# Substitutions in a nanobody against a subtilisin inhibitor domain

The target is a subtilisin inhibitor domain-containing protein from Pseudonocardiaceae: MALTRLLTGTLVAGCAVLGLTAAPAAAQSGTLVLPSTLTLTASTGTGAKAVELTCDPVGGNHPNAQTACMELAEASGDPAAMPVRETHRFCPMIYAPIEVRAVGLWRGKPVLFRDTYANSCVRDNKSGSLFKF

The starting nanobody is: EVQLVESGGGVVQPGGSLRLSCAASGFTISNANLYWYRQAAGIERELIASITRGGLASYVDSVKGRFTISRDNSENTMYLQMNSLRAEDTGLYYCAADEFPSGSTDVNEYWGQGTLVTVSS

Predicted complex (target, then binder):
Amino acid sequence: MALTRLLTGTLVAGCAVLGLTAAPAAAQSGTLVLPSTLTLTASTGTGAKAVELTCDPVGGNHPNAQTACMELAEASGDPAAMPVRETHRFCPMIYAPIEVRAVGLWRGKPVLFRDTYANSCVRDNKSGSLFKF
Amino acid sequence: EVQLVESGGGVVQPGGSLRLSCAASGFTISNANLYWYRQAAGIERELIASITRGGLASYVDSVKGRFTISRDNSENTMYLQMNSLRAEDTGLYYCAADEFPSGSTDVNEYWGQGTLVTVSS
Repeated sequence: MALTRLLTGTLVAGCAVLGLTAAPAAAQSGTLVLPSTLTLTASTGTGAKAVELTCDPVGGNHPNAQTACMELAEASGDPAAMPVRETHRFCPMIYAPIEVRAVGLWRGKPVLFRDTYANSCVRDNKSGSLFKF
Repeated sequence: EVQLVESGGGVVQPGGSLRLSCAASGFTISNANLYWYRQAAGIERELIASITRGGLASYVDSVKGRFTISRDNSENTMYLQMNSLRAEDTGLYYCAADEFPSGSTDVNEYWGQGTLVTVSS
């Protein structure tokens, strides 16, 4: 009756639990919702950079696009309403300003935002990943 | 030499209209996002309108419905049509451009000198 042990092993290995590939729905396929599309600009004393950020779905060339979309969604797409973070407990008193702009659409609503952060530490605390490129 | 030159500023009564122009030279605006800023006396310069290189216009609430930003790539010029002007619209109006080199996140940032708009009776 050695076959019973092999069948038991097969039942464990064949746990049709793996057939619980009741797959995560492709929830993102076929959406007709207008995407959020933003041009983000950061300017310093040494030059300016810009990235495109899309959300719903996440995309563009932002280096942290998924995190930026989540953080912006917490503020309903309004960069001015982003909660202050304590990513850094203390920021230095070094003045190395970063001027930022966000321009475009958040889920069909216009976004037109500008701010100046005293340095990158302050930028991280006030806007998280959004202008971190 | 790259230049942005504003024109069309002046003195106008409340409720009046002005059309500002921003003529670009030294680059083509077709590959640039364009902006209008305004600066009232004693306060920081504020971004009030933008138009992307794809033609998407955006406005702050205080000017929405009264101001229209537009671009004419064939004349290398951006415009701001300002209607229903109010005393609080008084200030220096600057144009700005972010020119995008192909395949890069670096931008060339350009500013105009400003044109004065005064709204008074």

Numbering runs sequentially along each chain, without an antibody scheme. The site consists mostly of strands. The nanobody's CDR3 forms backbone hydrogen bonds with target A48 and A50, while CDR2 rests against target V103, G104 and L105. Binder Y35, Y37, L47, D98 and E109 surround target R101.

Every structure and binding outcome here comes from computation rather than experiment.

## D to Q at position 106

Does removing this CDR3 charge matter? The variant ranks about the same, and the starting design remains the current lead. The aspartate only grazes target A48 and K49, and glutamine grazes just A48. Binder T105 gains a hydrogen bond to the target A48 backbone, without evident benefit.

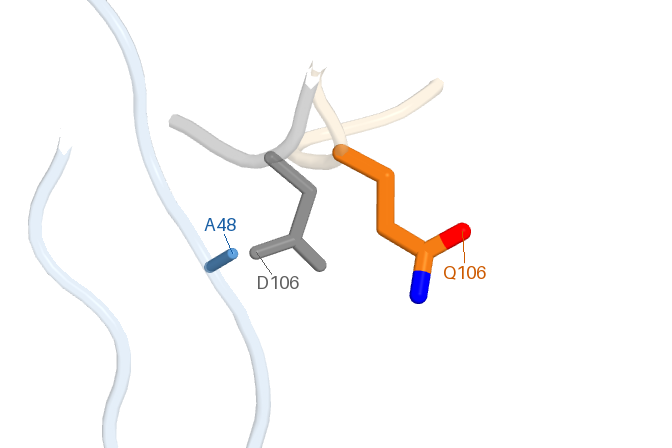
D to Q at position 106 beside target A48, with the old side chain gray, the new one orange and the target blue. Each close-up shows one of several predicted models, with close polar atoms joined by dashes; the description keeps to bonds found in a majority of the models.

## Y to G at position 35

What happens when this CDR1 side chain is removed? Predicted affinity falls sharply. The tyrosine lies against target R101, and with glycine the model finds no reliable placement. Lost packing or a looser backbone could be responsible.

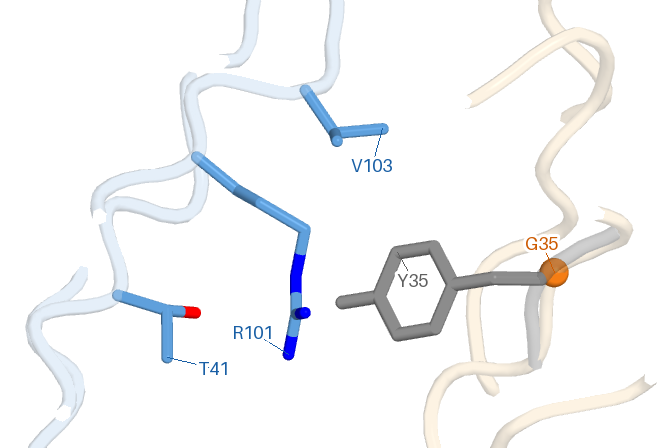
Y to G at position 35, overlaid on the earlier pose near target T41, R101 and V103.

## S to R at position 50

How does a long, charged residue fare here in CDR2? It ranks far worse. Serine sits against target V103, whereas the arginine variant has no convincing pose. Arginine is probably too bulky for this spot, and valine offers its charge no partner.

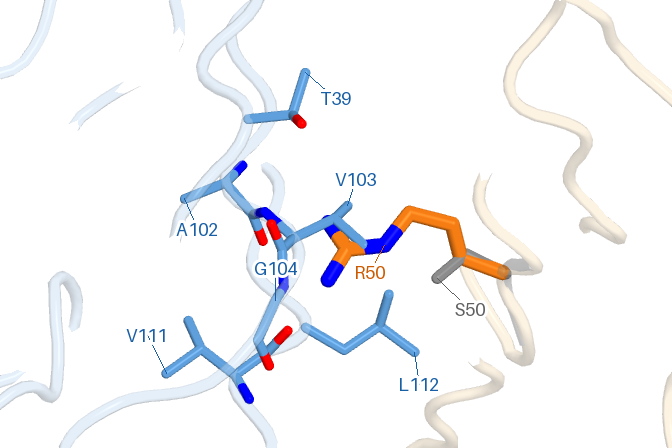
S to R at position 50, overlaid on the earlier pose near target V103, G104 and L112.

## D to Y at position 106 and E to H at position 109

What if two CDR3 acids become ring-bearing residues? The variant is predicted to bind worse. In the current lead, D106 makes only glancing contact, but E109 hydrogen-bonds to target S43 and forms a salt bridge with target R101. The new pose is uncertain, and the cost cannot be assigned to either substitution alone.

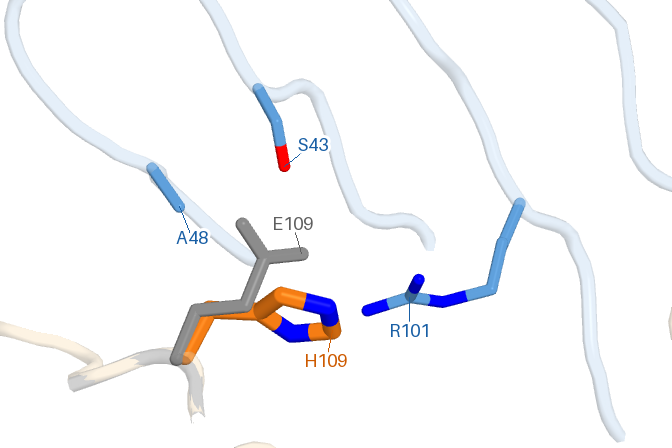
E to H at position 109, overlaid on the earlier pose near target S43, A48 and R101.

## F to N at position 100

Can a small amide replace this CDR3 ring? By the model, the variant is far less likely to bind. Phenylalanine covers target T39 and A50, and asparagine leaves no dependable pose. A polar group may be a poor match for their methyl groups.

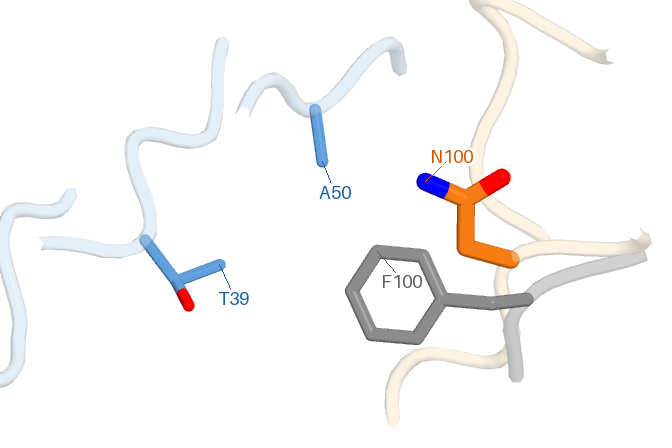
F to N at position 100, overlaid on the earlier pose near target T39 and A50.

## S to A at position 58

What follows from deleting a hydroxyl in CDR2? Predicted affinity rises sharply, and this variant becomes the current lead. Serine brushes target G104, P110, V111 and L112, and alanine brushes the last three. Elsewhere, binder E109 gains packing against target A48. These small shifts hardly explain so large a gain, though alanine may better suit the nonpolar surroundings.

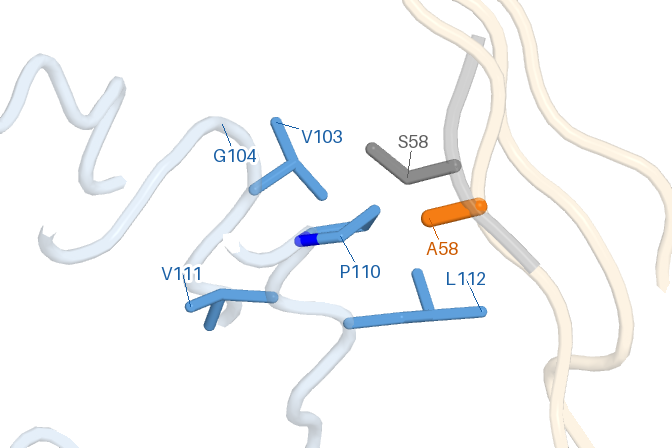
S to A at position 58 near target G104, P110, V111 and L112.

## D to N at position 98

Does a neutral residue of similar shape serve here in CDR3? It ranks far worse. Aspartate forms a salt bridge with target R101, whereas asparagine lies against target T39 in a different pose. The charge pair therefore appears to help position the nanobody.

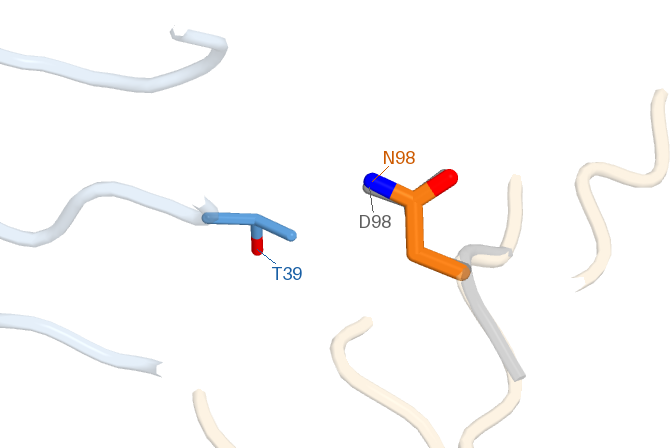
D to N at position 98 near target T39, with the old binder overlaid on the new pose.

## T to G at position 105

How does glycine do at this point in CDR3? Predicted affinity falls steeply. The backbone hydrogen bond to target A50 survives, but binder D106 loses the salt bridge to target K49 that it has in the current lead. Branched threonine may steady the loop in a way flexible glycine cannot.

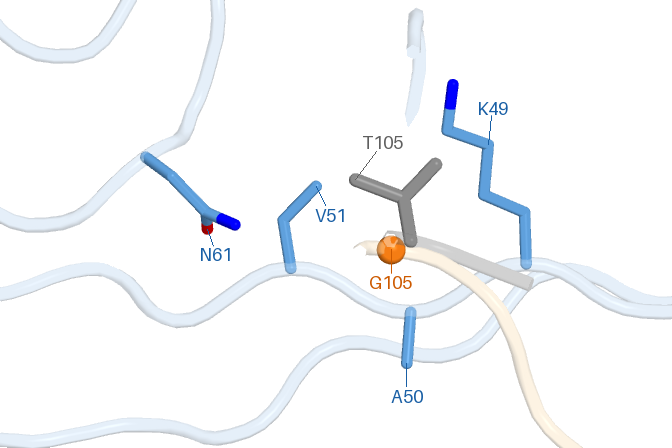
T to G at position 105 near target K49, A50, V51 and N61.

## S to R at position 50 and V to E at position 107

What if the CDR2 arginine comes with a new acid in CDR3? The pair is predicted to bind far worse. Binder S50 lightly touches target V103 and L112, while binder V107 bonds to the target A48 backbone and packs along A48, K49 and A50. The variant cannot be placed reliably. Arginine was already costly alone, so glutamate's effect is unclear.

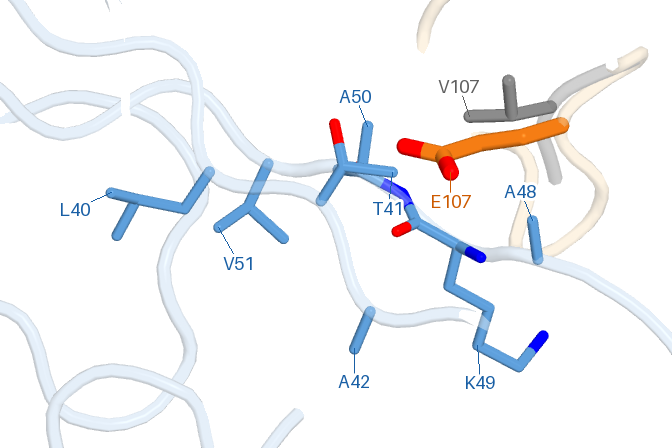
V to E at position 107, overlaid on the earlier pose near target T41, A48, K49 and A50.

## P to I at position 101

Does exchanging the CDR3 proline make a difference? The variant ranks better and takes over as the current lead. Neither residue keeps steady contact with the target, so contacts do not explain the gain. Releasing proline's backbone constraint may help the loop settle.

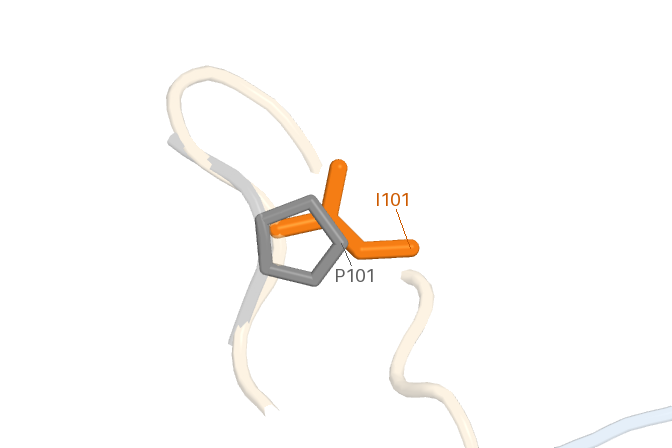
P to I at position 101, with no target residue close enough to draw.

## F to V at position 100

How does a smaller hydrophobic residue compare with the CDR3 ring? Predicted affinity holds about level, and phenylalanine stays. Valine gives up the packing on target T39, and binder R53 loses its salt bridge to target E52. Meanwhile, binder S50, A58 and T105 gain packing on target V103, L112 and V51, respectively. Given the asparagine result on the starting design, nonpolar character may matter more than the ring.

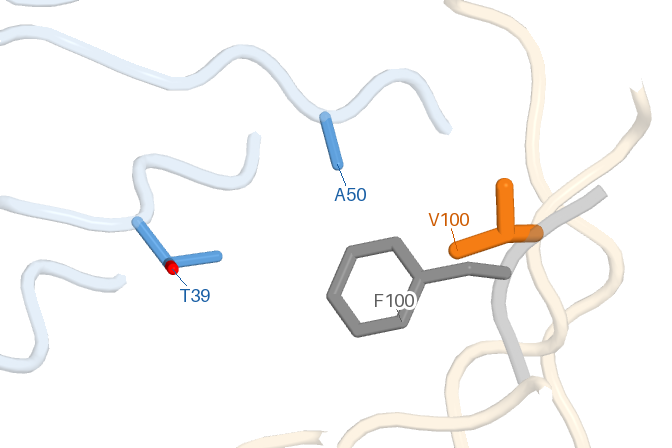
F to V at position 100 near target T39 and A50.

## Y to N at position 35 and V to Q at position 107

What do amides in both CDR1 and CDR3 bring? Binding becomes far less likely, by the model. Tyrosine rests on target R101 and valine on target A48, while the variant has no trustworthy pose. Lost packing at either position could contribute.

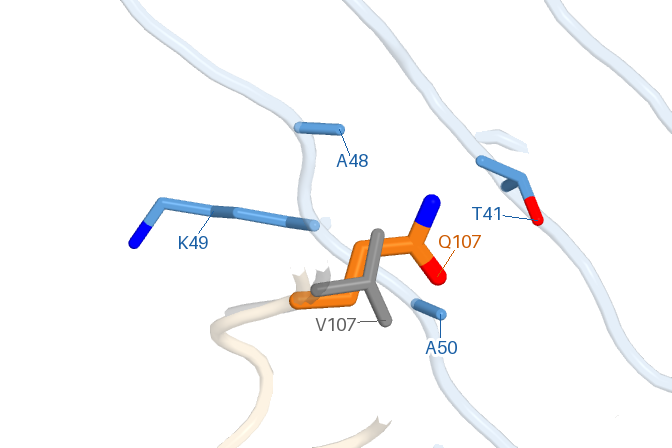
V to Q at position 107 near target T41, A48, K49 and A50.

## E to L at position 109

Can leucine stand in for this CDR3 acid? The ranking is essentially unchanged, so the current lead keeps glutamate. Its hydrogen bond to target S43 and salt bridge with target R101 give way to packing on target A48, and binder D98 gains a hydrogen bond to target T41. These gains plausibly offset the losses.

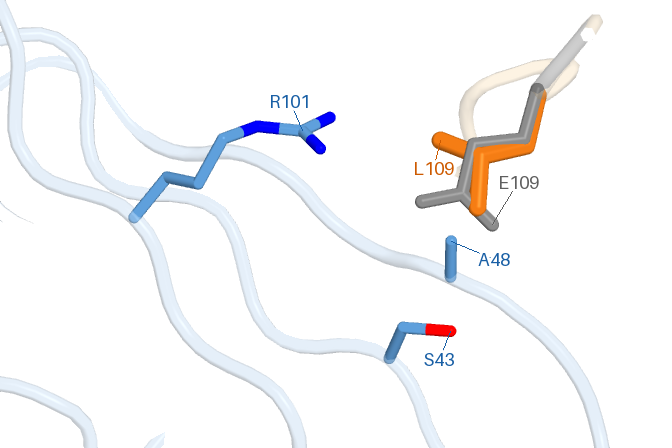
E to L at position 109 near target S43, A48 and R101.

## N to R at position 33

What does arginine do in CDR1? Predicted affinity falls a long way. Asparagine only skims target T39 and V103, and with arginine the model settles on no clear pose. Crowding, or repulsion from target R101, may be the cause.

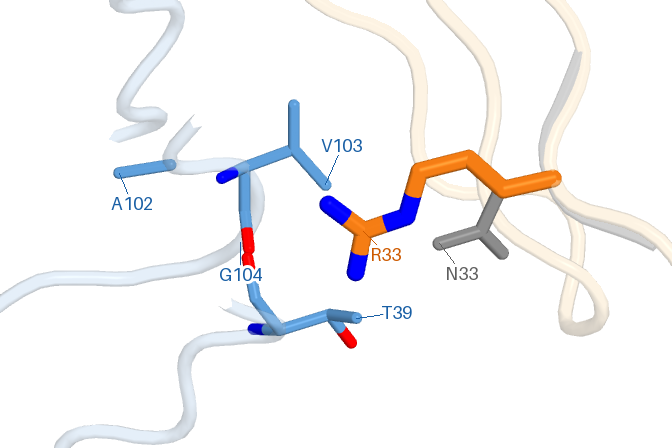
N to R at position 33, overlaid on the earlier pose near target T39, A102, V103 and G104.

## L to I at position 56 and V to I at position 107

How do isoleucines in CDR2 and CDR3 fare together? The variant is predicted to bind better and becomes the current lead. Like leucine, I56 lies on target G104 and L105. Binder I107 keeps the backbone bond to target A48 and extends its packing from A48 alone to K49 and A50. Binder T52 and A58 also gain packing on target V103 and L112, respectively. A snugger fit seems likely, but neither substitution can take sole credit.

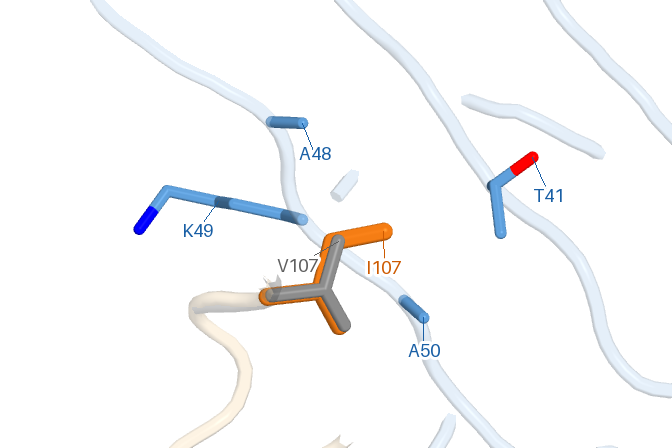
V to I at position 107 near target T41, A48, K49 and A50.

## Y to D at position 35 and I to F at position 56

What if CDR1 trades a ring for an acid while CDR2 gains a ring? The variant ranks about level, and neither substitution is carried forward. Aspartate scarcely reaches target R101, where tyrosine packed, while phenylalanine adds target P110 to G104 and L105. Binder Y37 and L47 lose their hydrogen bond and packing with R101, binder R53 loses its bridge to target E52, and binder E109 nears the like-charged target E99. The wider CDR2 packing, including binder S50 on target V103, may compensate.

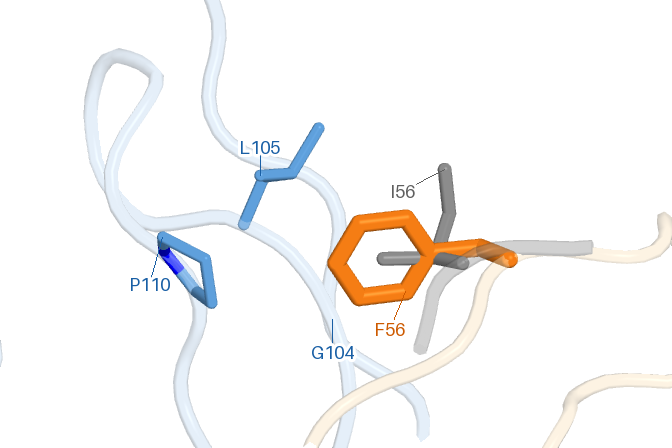
I to F at position 56 near target G104, L105 and P110.

## The final design

The best design combines S to A at position 58, P to I at position 101, L to I at position 56 and V to I at position 107. It ranks far better than the start, and its interface is confidently predicted.

Its sequence is: EVQLVESGGGVVQPGGSLRLSCAASGFTISNANLYWYRQAAGIERELIASITRGGIAAYVDSVKGRFTISRDNSENTMYLQMNSLRAEDTGLYYCAADEFISGSTDINEYWGQGTLVTVSS

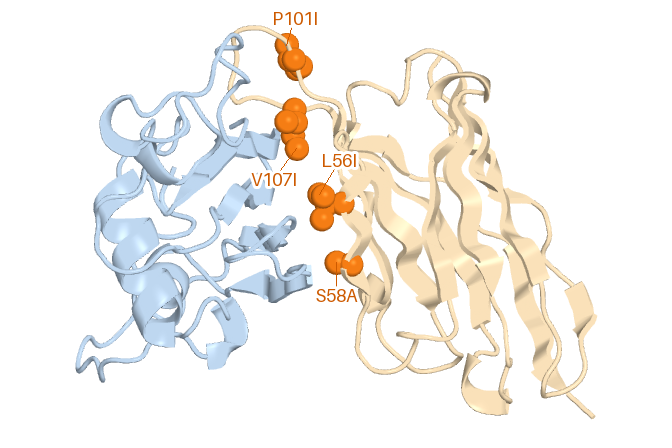
The final complex, with the target pale blue, the binder pale orange and the side chains that differ from the start as orange spheres.

## What this target wants from a binder

Around target R101, the predictions favor an acid at binder position 98, accompanied in the best design by Y35, Y37, L47 and E109. Position 109 also accepts leucine, and position 35 tolerates aspartate when paired with F56.

Along target A48 to A50, they favor CDR3 backbone pairing, with threonine at binder position 105 and a branched hydrophobic residue at 107. Nearby, they prefer a nonpolar side chain at 100 and isoleucine over proline at 101. Across the target patch from V103 to L112, they favor a hydrophobic residue at binder position 56 and alanine over serine at 58.

The predictions argue against arginine at binder positions 33 and 50, glycine at 35 and 105, and asparagine at 98 and 100.